# Nanobody substitutions against a SpoIIAA-like protein

The target was a SpoIIAA-like protein from Pontibacter.

Target: MAENADNMMVTEFQESSSTLSVRWSDELSVESNQFQETIVALFSEIVEKNVRNLIVSSGTPAGGILTEEVISHFIQHIPDTPLRNIAILESADYLWDYNLLQVIKLLISNYKLPIAVELMKGSAAANKWFASIAQK

Starting nanobody, numbered sequentially along the chain: QVQLVETGGGLVQPGGSLRLSCTASGFTSSRAFFTWYRQAPGKQRELVAVIFSLSKDENYTDSVRGRFTISRDNTKNMVYLQMNSLKPEDTAVYYCNVSPRGSWGQGTQVTVSS

All structures and outcomes here were computed, and none was checked by experiment.

## Trial 1: V50T, F52D, L54I

In the binder's CDR2, V50 grazed target L106, F52 packed against E68, I71 and L107, and L54 lay against E68, hydrogen-bonding to it through the backbone. Predicted binding was far weaker than for the starting sequence, and no reliable pose emerged. A carboxylate beside E68 and hydrophobic side chains was a plausible cause, though the substitutions were not separated.

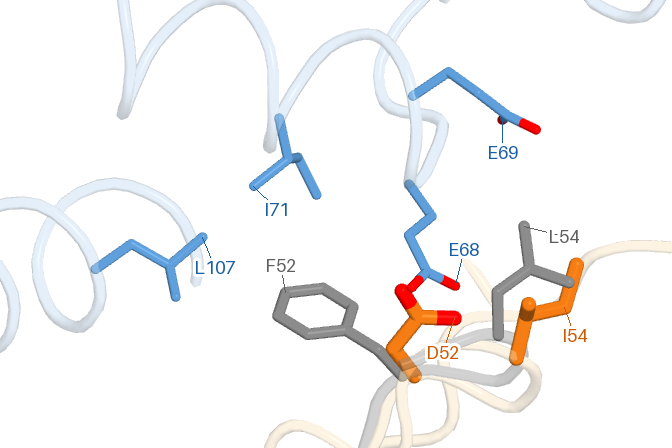
F52D and L54I laid onto the parent's pose near E68, I71 and L107, with old side chains gray, new ones orange and target residues blue. Dashes in these pictures mark polar contacts in a single prediction; the description keeps to bonds found in a majority of the models.

## Trial 2: S99R

Binder S99, in CDR3, had no stable contact. Predicted affinity was essentially unchanged, so the parent sequence stayed. The arginine packed against target W96 and L100 and hydrogen-bonded to the W96 backbone, but binder R65 lost its bond to N110, perhaps cancelling the gain.

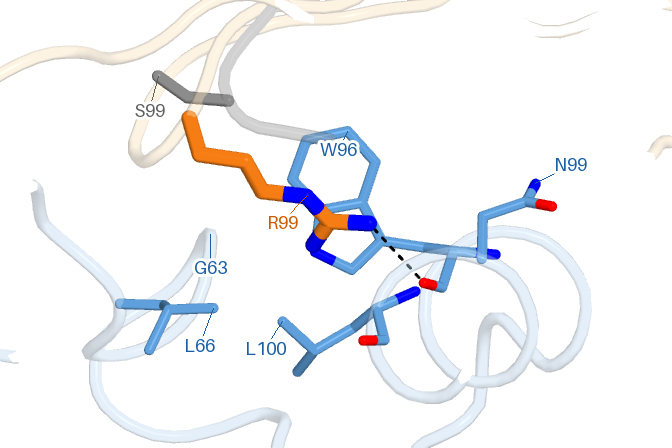
S99R with target W96, N99 and L100.

## Trial 3: A32Y

Binder A32, in CDR1, also lacked a lasting contact. Tyrosine was predicted to stabilize the complex, and this became the parent sequence. It packed against target loop residues E31, I65 and T67 and hydrogen-bonded to E31, apparently covering surface that alanine could not reach.

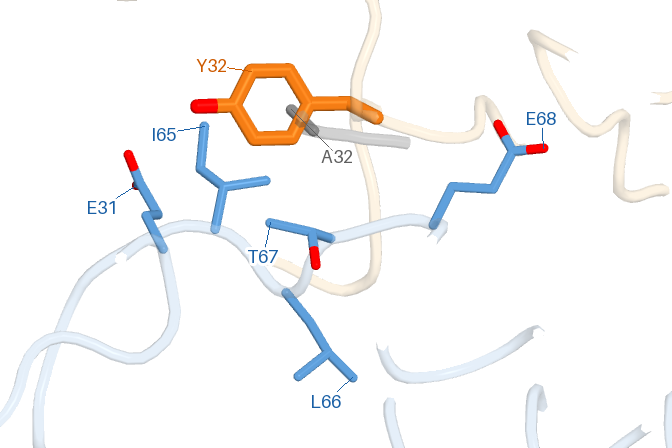
A32Y with target E31, I65 and T67.

## Trial 4: Y32F

Binder Y32 now offered that loop surface both a ring and a hydroxyl. Predicted affinity held about level with phenylalanine, and tyrosine was retained. F32 lost target E31 but still packed against I65 and T67, suggesting that the ring mattered more than the hydrogen bond.

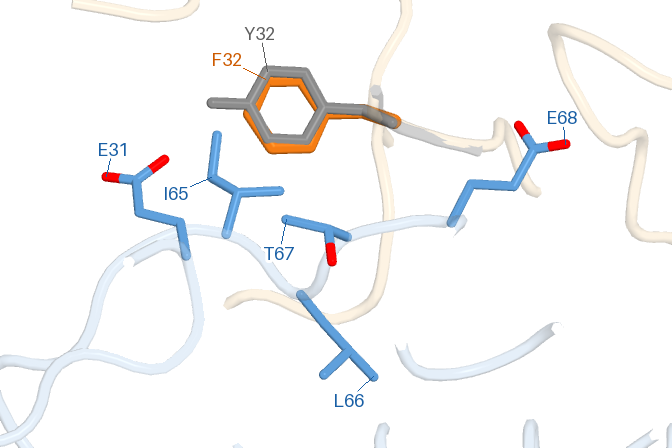
Y32F with target E31, I65 and T67.

## Trial 5: R31G, F33L, D57E

In CDR1, binder R31 formed a salt bridge with target E69, packed on T67 and bonded to the E31 and E68 backbones, while F33 touched T67, E68, I71 and V103. D57, in CDR2, hydrogen-bonded to Y111. Predicted affinity rose, and all three substitutions entered the parent sequence.

G31 kept only the backbone bond to E68, L33 packed against E68 and I71, and the longer E57 added packing to its Y111 bond. Binder S53 and S55 gained side-chain bonds to E68. Smaller CDR1 residues may have let CDR2 settle around that glutamate, but no single substitution could be credited.

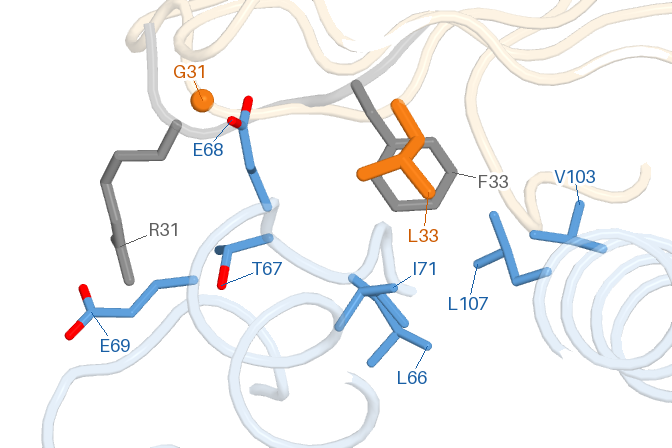
F33L and R31G with target T67, E68, E69 and I71.

## Trial 6: L54F

Binder L54 rested against target E68 and bonded to it through the backbone. Phenylalanine was predicted to impair binding severely, leaving no dependable pose. The rigid ring may have crowded the CDR2 turn around E68.

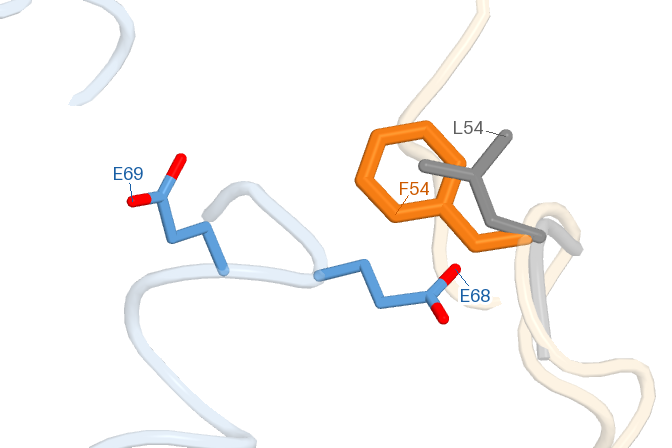
L54F laid onto the parent's pose beside target E68 and E69.

## Trial 7: L33G

Binder L33 packed against the target helix at E68 and I71. With glycine, predicted affinity fell sharply and the complex could not be modelled with confidence. Removing the side chain probably left a cavity over I71 and loosened CDR1.

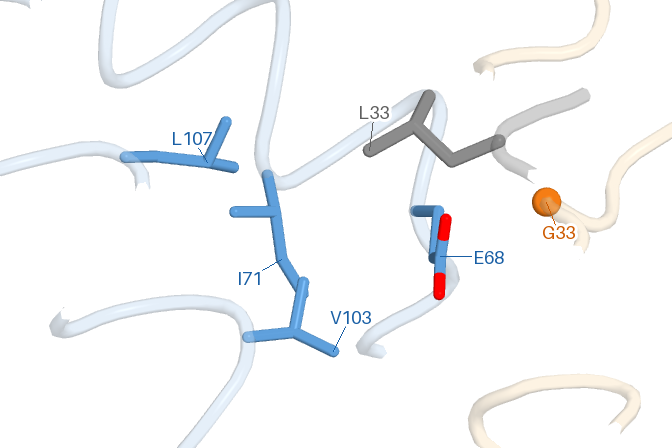
L33G with target E68, I71 and V103.

## Trial 8: S30I, F52W, P100L

Binder S30 had no steady partner, F52 covered target E68, I71, I75 and L107, and P100, in CDR3, packed against I65, L66, W96, N99 and L100. Predicted binding was weaker than the parent's. I30 grazed T67 and W52 extended to S72 and Y111, but the leucine lost packing on I65, L66 and N99. That loss may have outweighed tryptophan's wider reach.

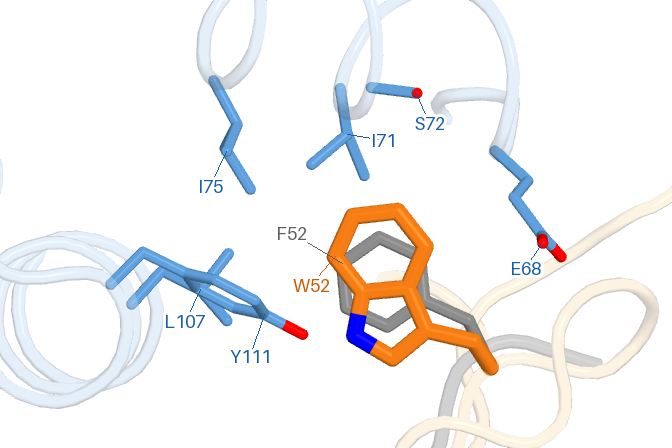
F52W with target I71, S72, I75, L107 and Y111.

## Trial 9: L33R, N59R, G102P

Binder L33 touched target E68 and I71, N59 in CDR2 lay against L106, L107, N110 and Y111, and G102 in CDR3 brushed L95, W96 and N99. The combination was predicted to destabilize the complex greatly, and gave no credible pose. Either arginine could have forced charge onto hydrophobic surface, or proline could have distorted CDR3.

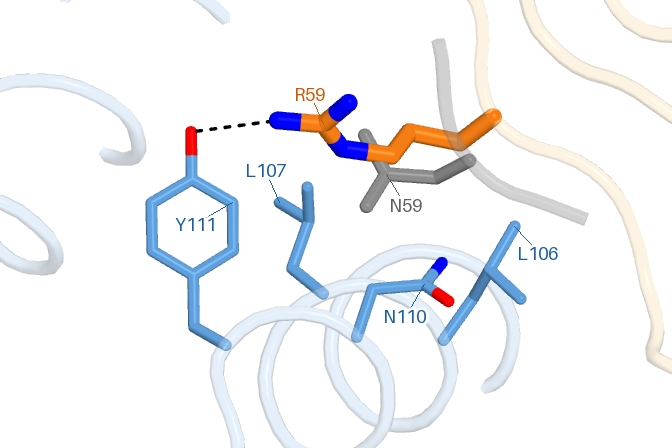
N59R with target L106, L107, N110 and Y111.

## Trial 10: G102I

Binder G102 sat only lightly against target L95, W96 and N99. Predicted affinity was lower with isoleucine. It merely grazed W96, while binder S99 lost its backbone bond to L66, so this position may have needed glycine's small size or flexibility.

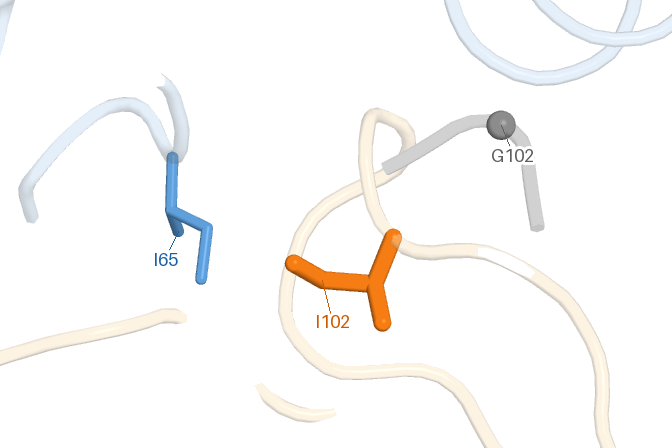
G102I near target I65, with the old binder laid onto the new pose.

## Trial 11: S55N

Binder S55 hydrogen-bonded to target E68 through both backbone and hydroxyl. Predicted binding became much weaker. Asparagine hardly reached E68, and binder F52 lost I75. Although an amide can donate hydrogen bonds, this site seemed to need serine's short geometry.

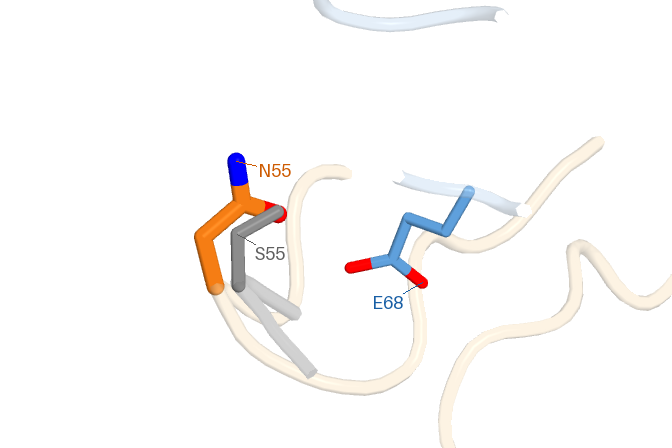
S55N beside target E68.

## Trial 12: G31K, F52H, S53Y

Binder G31 and S53 both hydrogen-bonded to target E68, and F52 spanned E68, I71, I75 and L107. Predicted affinity dropped steeply, with no trustworthy pose. Tyrosine probably could not reproduce serine's bonding, and histidine was more polar than the patch beneath it, but individual effects were unresolved.

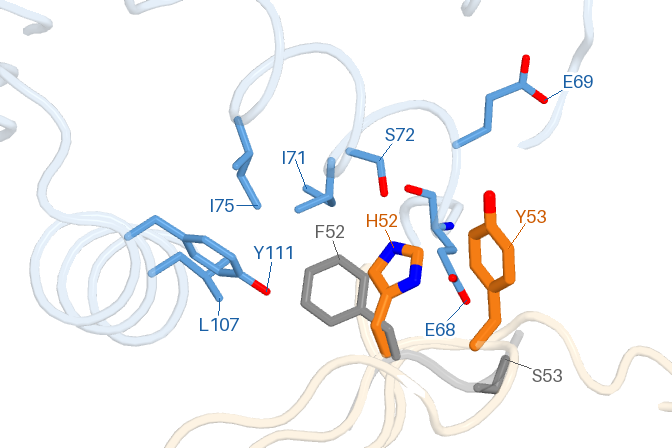
F52H and S53Y laid onto the parent's pose near target E68, I71, I75 and L107.

## Trial 13: P100I

Binder P100 nestled among target I65, L66, W96, N99 and L100. Isoleucine was predicted to impair binding. It touched only target L100 and V103, and binder Y60 and R65 lost their bonds to N110, as in trial 8. Proline's compact ring probably fitted this hollow and shaped CDR3 in a way that hydrophobicity alone could not.

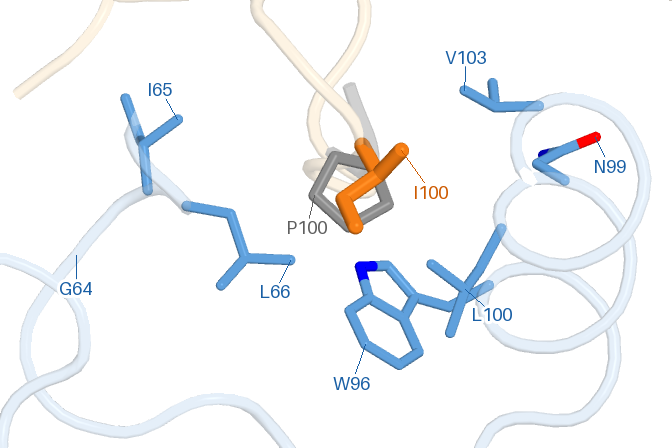
P100I with target I65, L66, W96, L100 and V103.

## Trial 14: Y32H, F52L, S55D

Binder Y32 contacted target E31 and I65, F52 covered E68, I71, I75 and L107, and S55 bonded to E68. Predicted affinity was far lower. H32 only brushed E68, L52 kept none of the hydrophobic partners, and D55 placed a negative charge beside E68. Lost packing and repulsion could both have contributed.

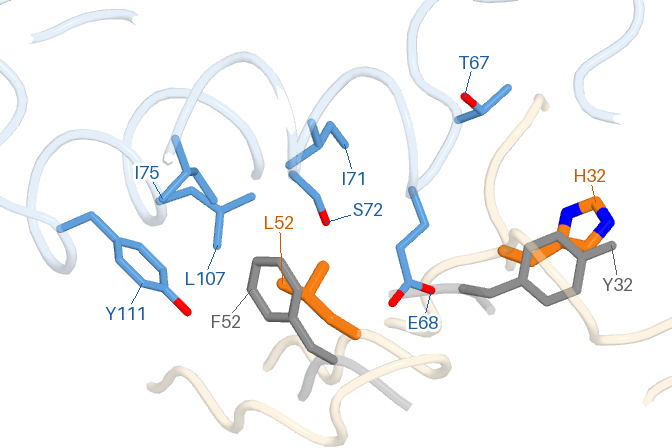
F52L and Y32H with target T67, E68, I71 and L107.

## Trial 15: Y32Q, L33H, S55V

Binder Y32 and L33 supplied CDR1's packing on target I65, E68 and I71, and S55 hydrogen-bonded to E68. These substitutions were predicted to destabilize the complex markedly, and the pose was uncertain. They made the packing positions more polar and removed a bonding hydroxyl, and either could explain the result.

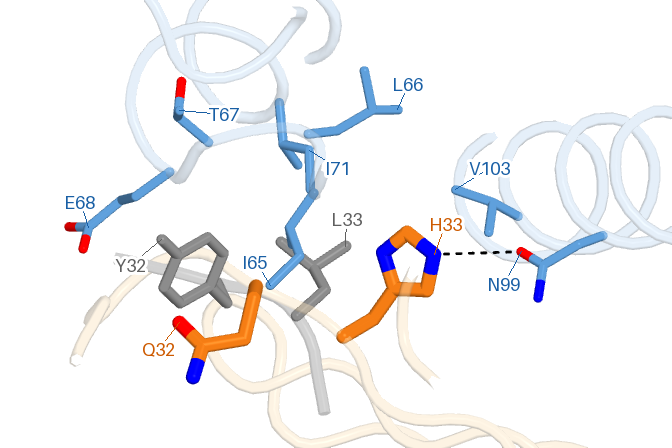
L33H and Y32Q with target I65, T67, E68 and I71.

## Trial 16: S30N, N59S, G102E

Binder S30 was free of stable contacts, N59 packed on target L106, L107, N110 and Y111, and G102 skimmed L95, W96 and N99. Predicted binding was much weaker. N30 found no partner, S59 bonded to N110 but lost L107 and Y111, and E102 packed on W96. The S99 backbone bond to target L66 disappeared, as with G102I, although these modest changes did not fully explain so large a drop.

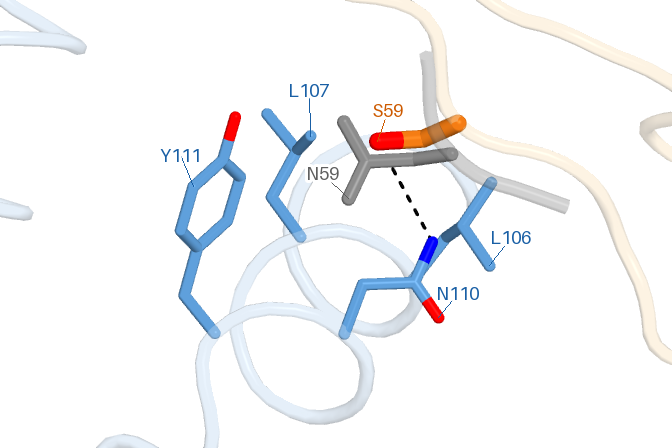
N59S with target L106, L107, N110 and Y111.

## Trial 17: L33F, L54G, P100L

Binder L33 touched target E68 and I71, L54 lay against E68, and P100 filled the hollow by L66 and W96. Predicted affinity fell a long way. F33 packed on L66, I71 and V103, G54 kept only its backbone bond to E68, and the new leucine merely skirted V30, G63 and W96. Reduced packing at binder positions 54 and 100 was a likely contributor.

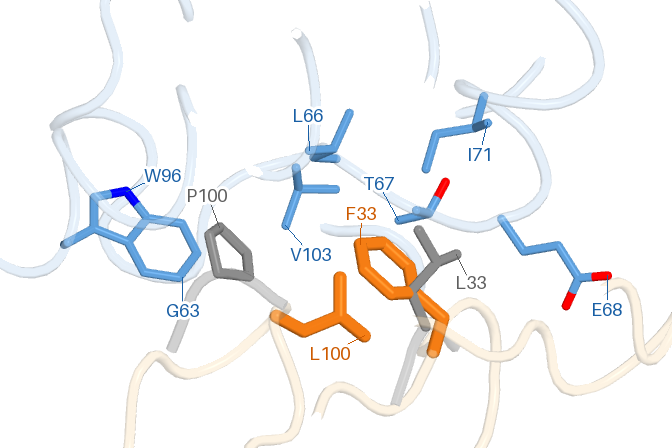
P100L and L33F near target L66, I71, W96 and V103, with the old binder laid onto the new pose.

## The final design

The best design came from trial 5 and carried R31G, A32Y, F33L and D57E. Its interface was confidently modelled, and its predicted affinity was far higher than the starting nanobody's.

Final nanobody: QVQLVETGGGLVQPGGSLRLSCTASGFTSSGYLFTWYRQAPGKQRELVAVIFSLSKEENYTDSVRGRFTISRDNTKNMVYLQMNSLKPEDTAVYYCNVSPRGSWGQGTQVTVSS

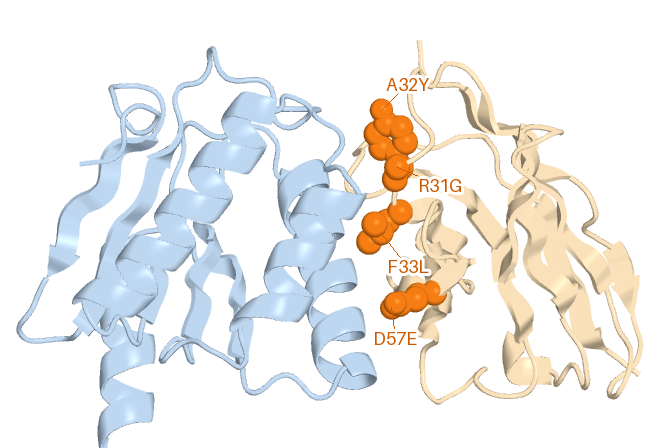
The final complex, with the target pale blue, the binder pale orange and substituted side chains as orange spheres.

## What the target wants

The predictions favored a binder that surrounded target E68 with hydrogen bonds, from the backbone at positions 31 and 53 to 55 and from serine hydroxyls at 53 and 55. Beside that polar site, they favored hydrophobic packing: an aromatic ring at 32 on target I65, leucine at 33 on I71, phenylalanine at 52 on I71, I75 and L107, and proline at 100 between L66 and W96. Binder E57 and N59 covered the region around target Y111, and framework L47 packed on V103 and L106.

Single substitutions argued against a phenylalanine at binder position 54, asparagine at 55, glycine at 33, and isoleucine at 100 or 102. Combined substitutions suggested, less firmly, avoiding acidic residues near target E68 and polar ones over I71. The salt bridge to E69 appeared dispensable, and extra contacts from arginine at binder position 99 brought no predicted benefit.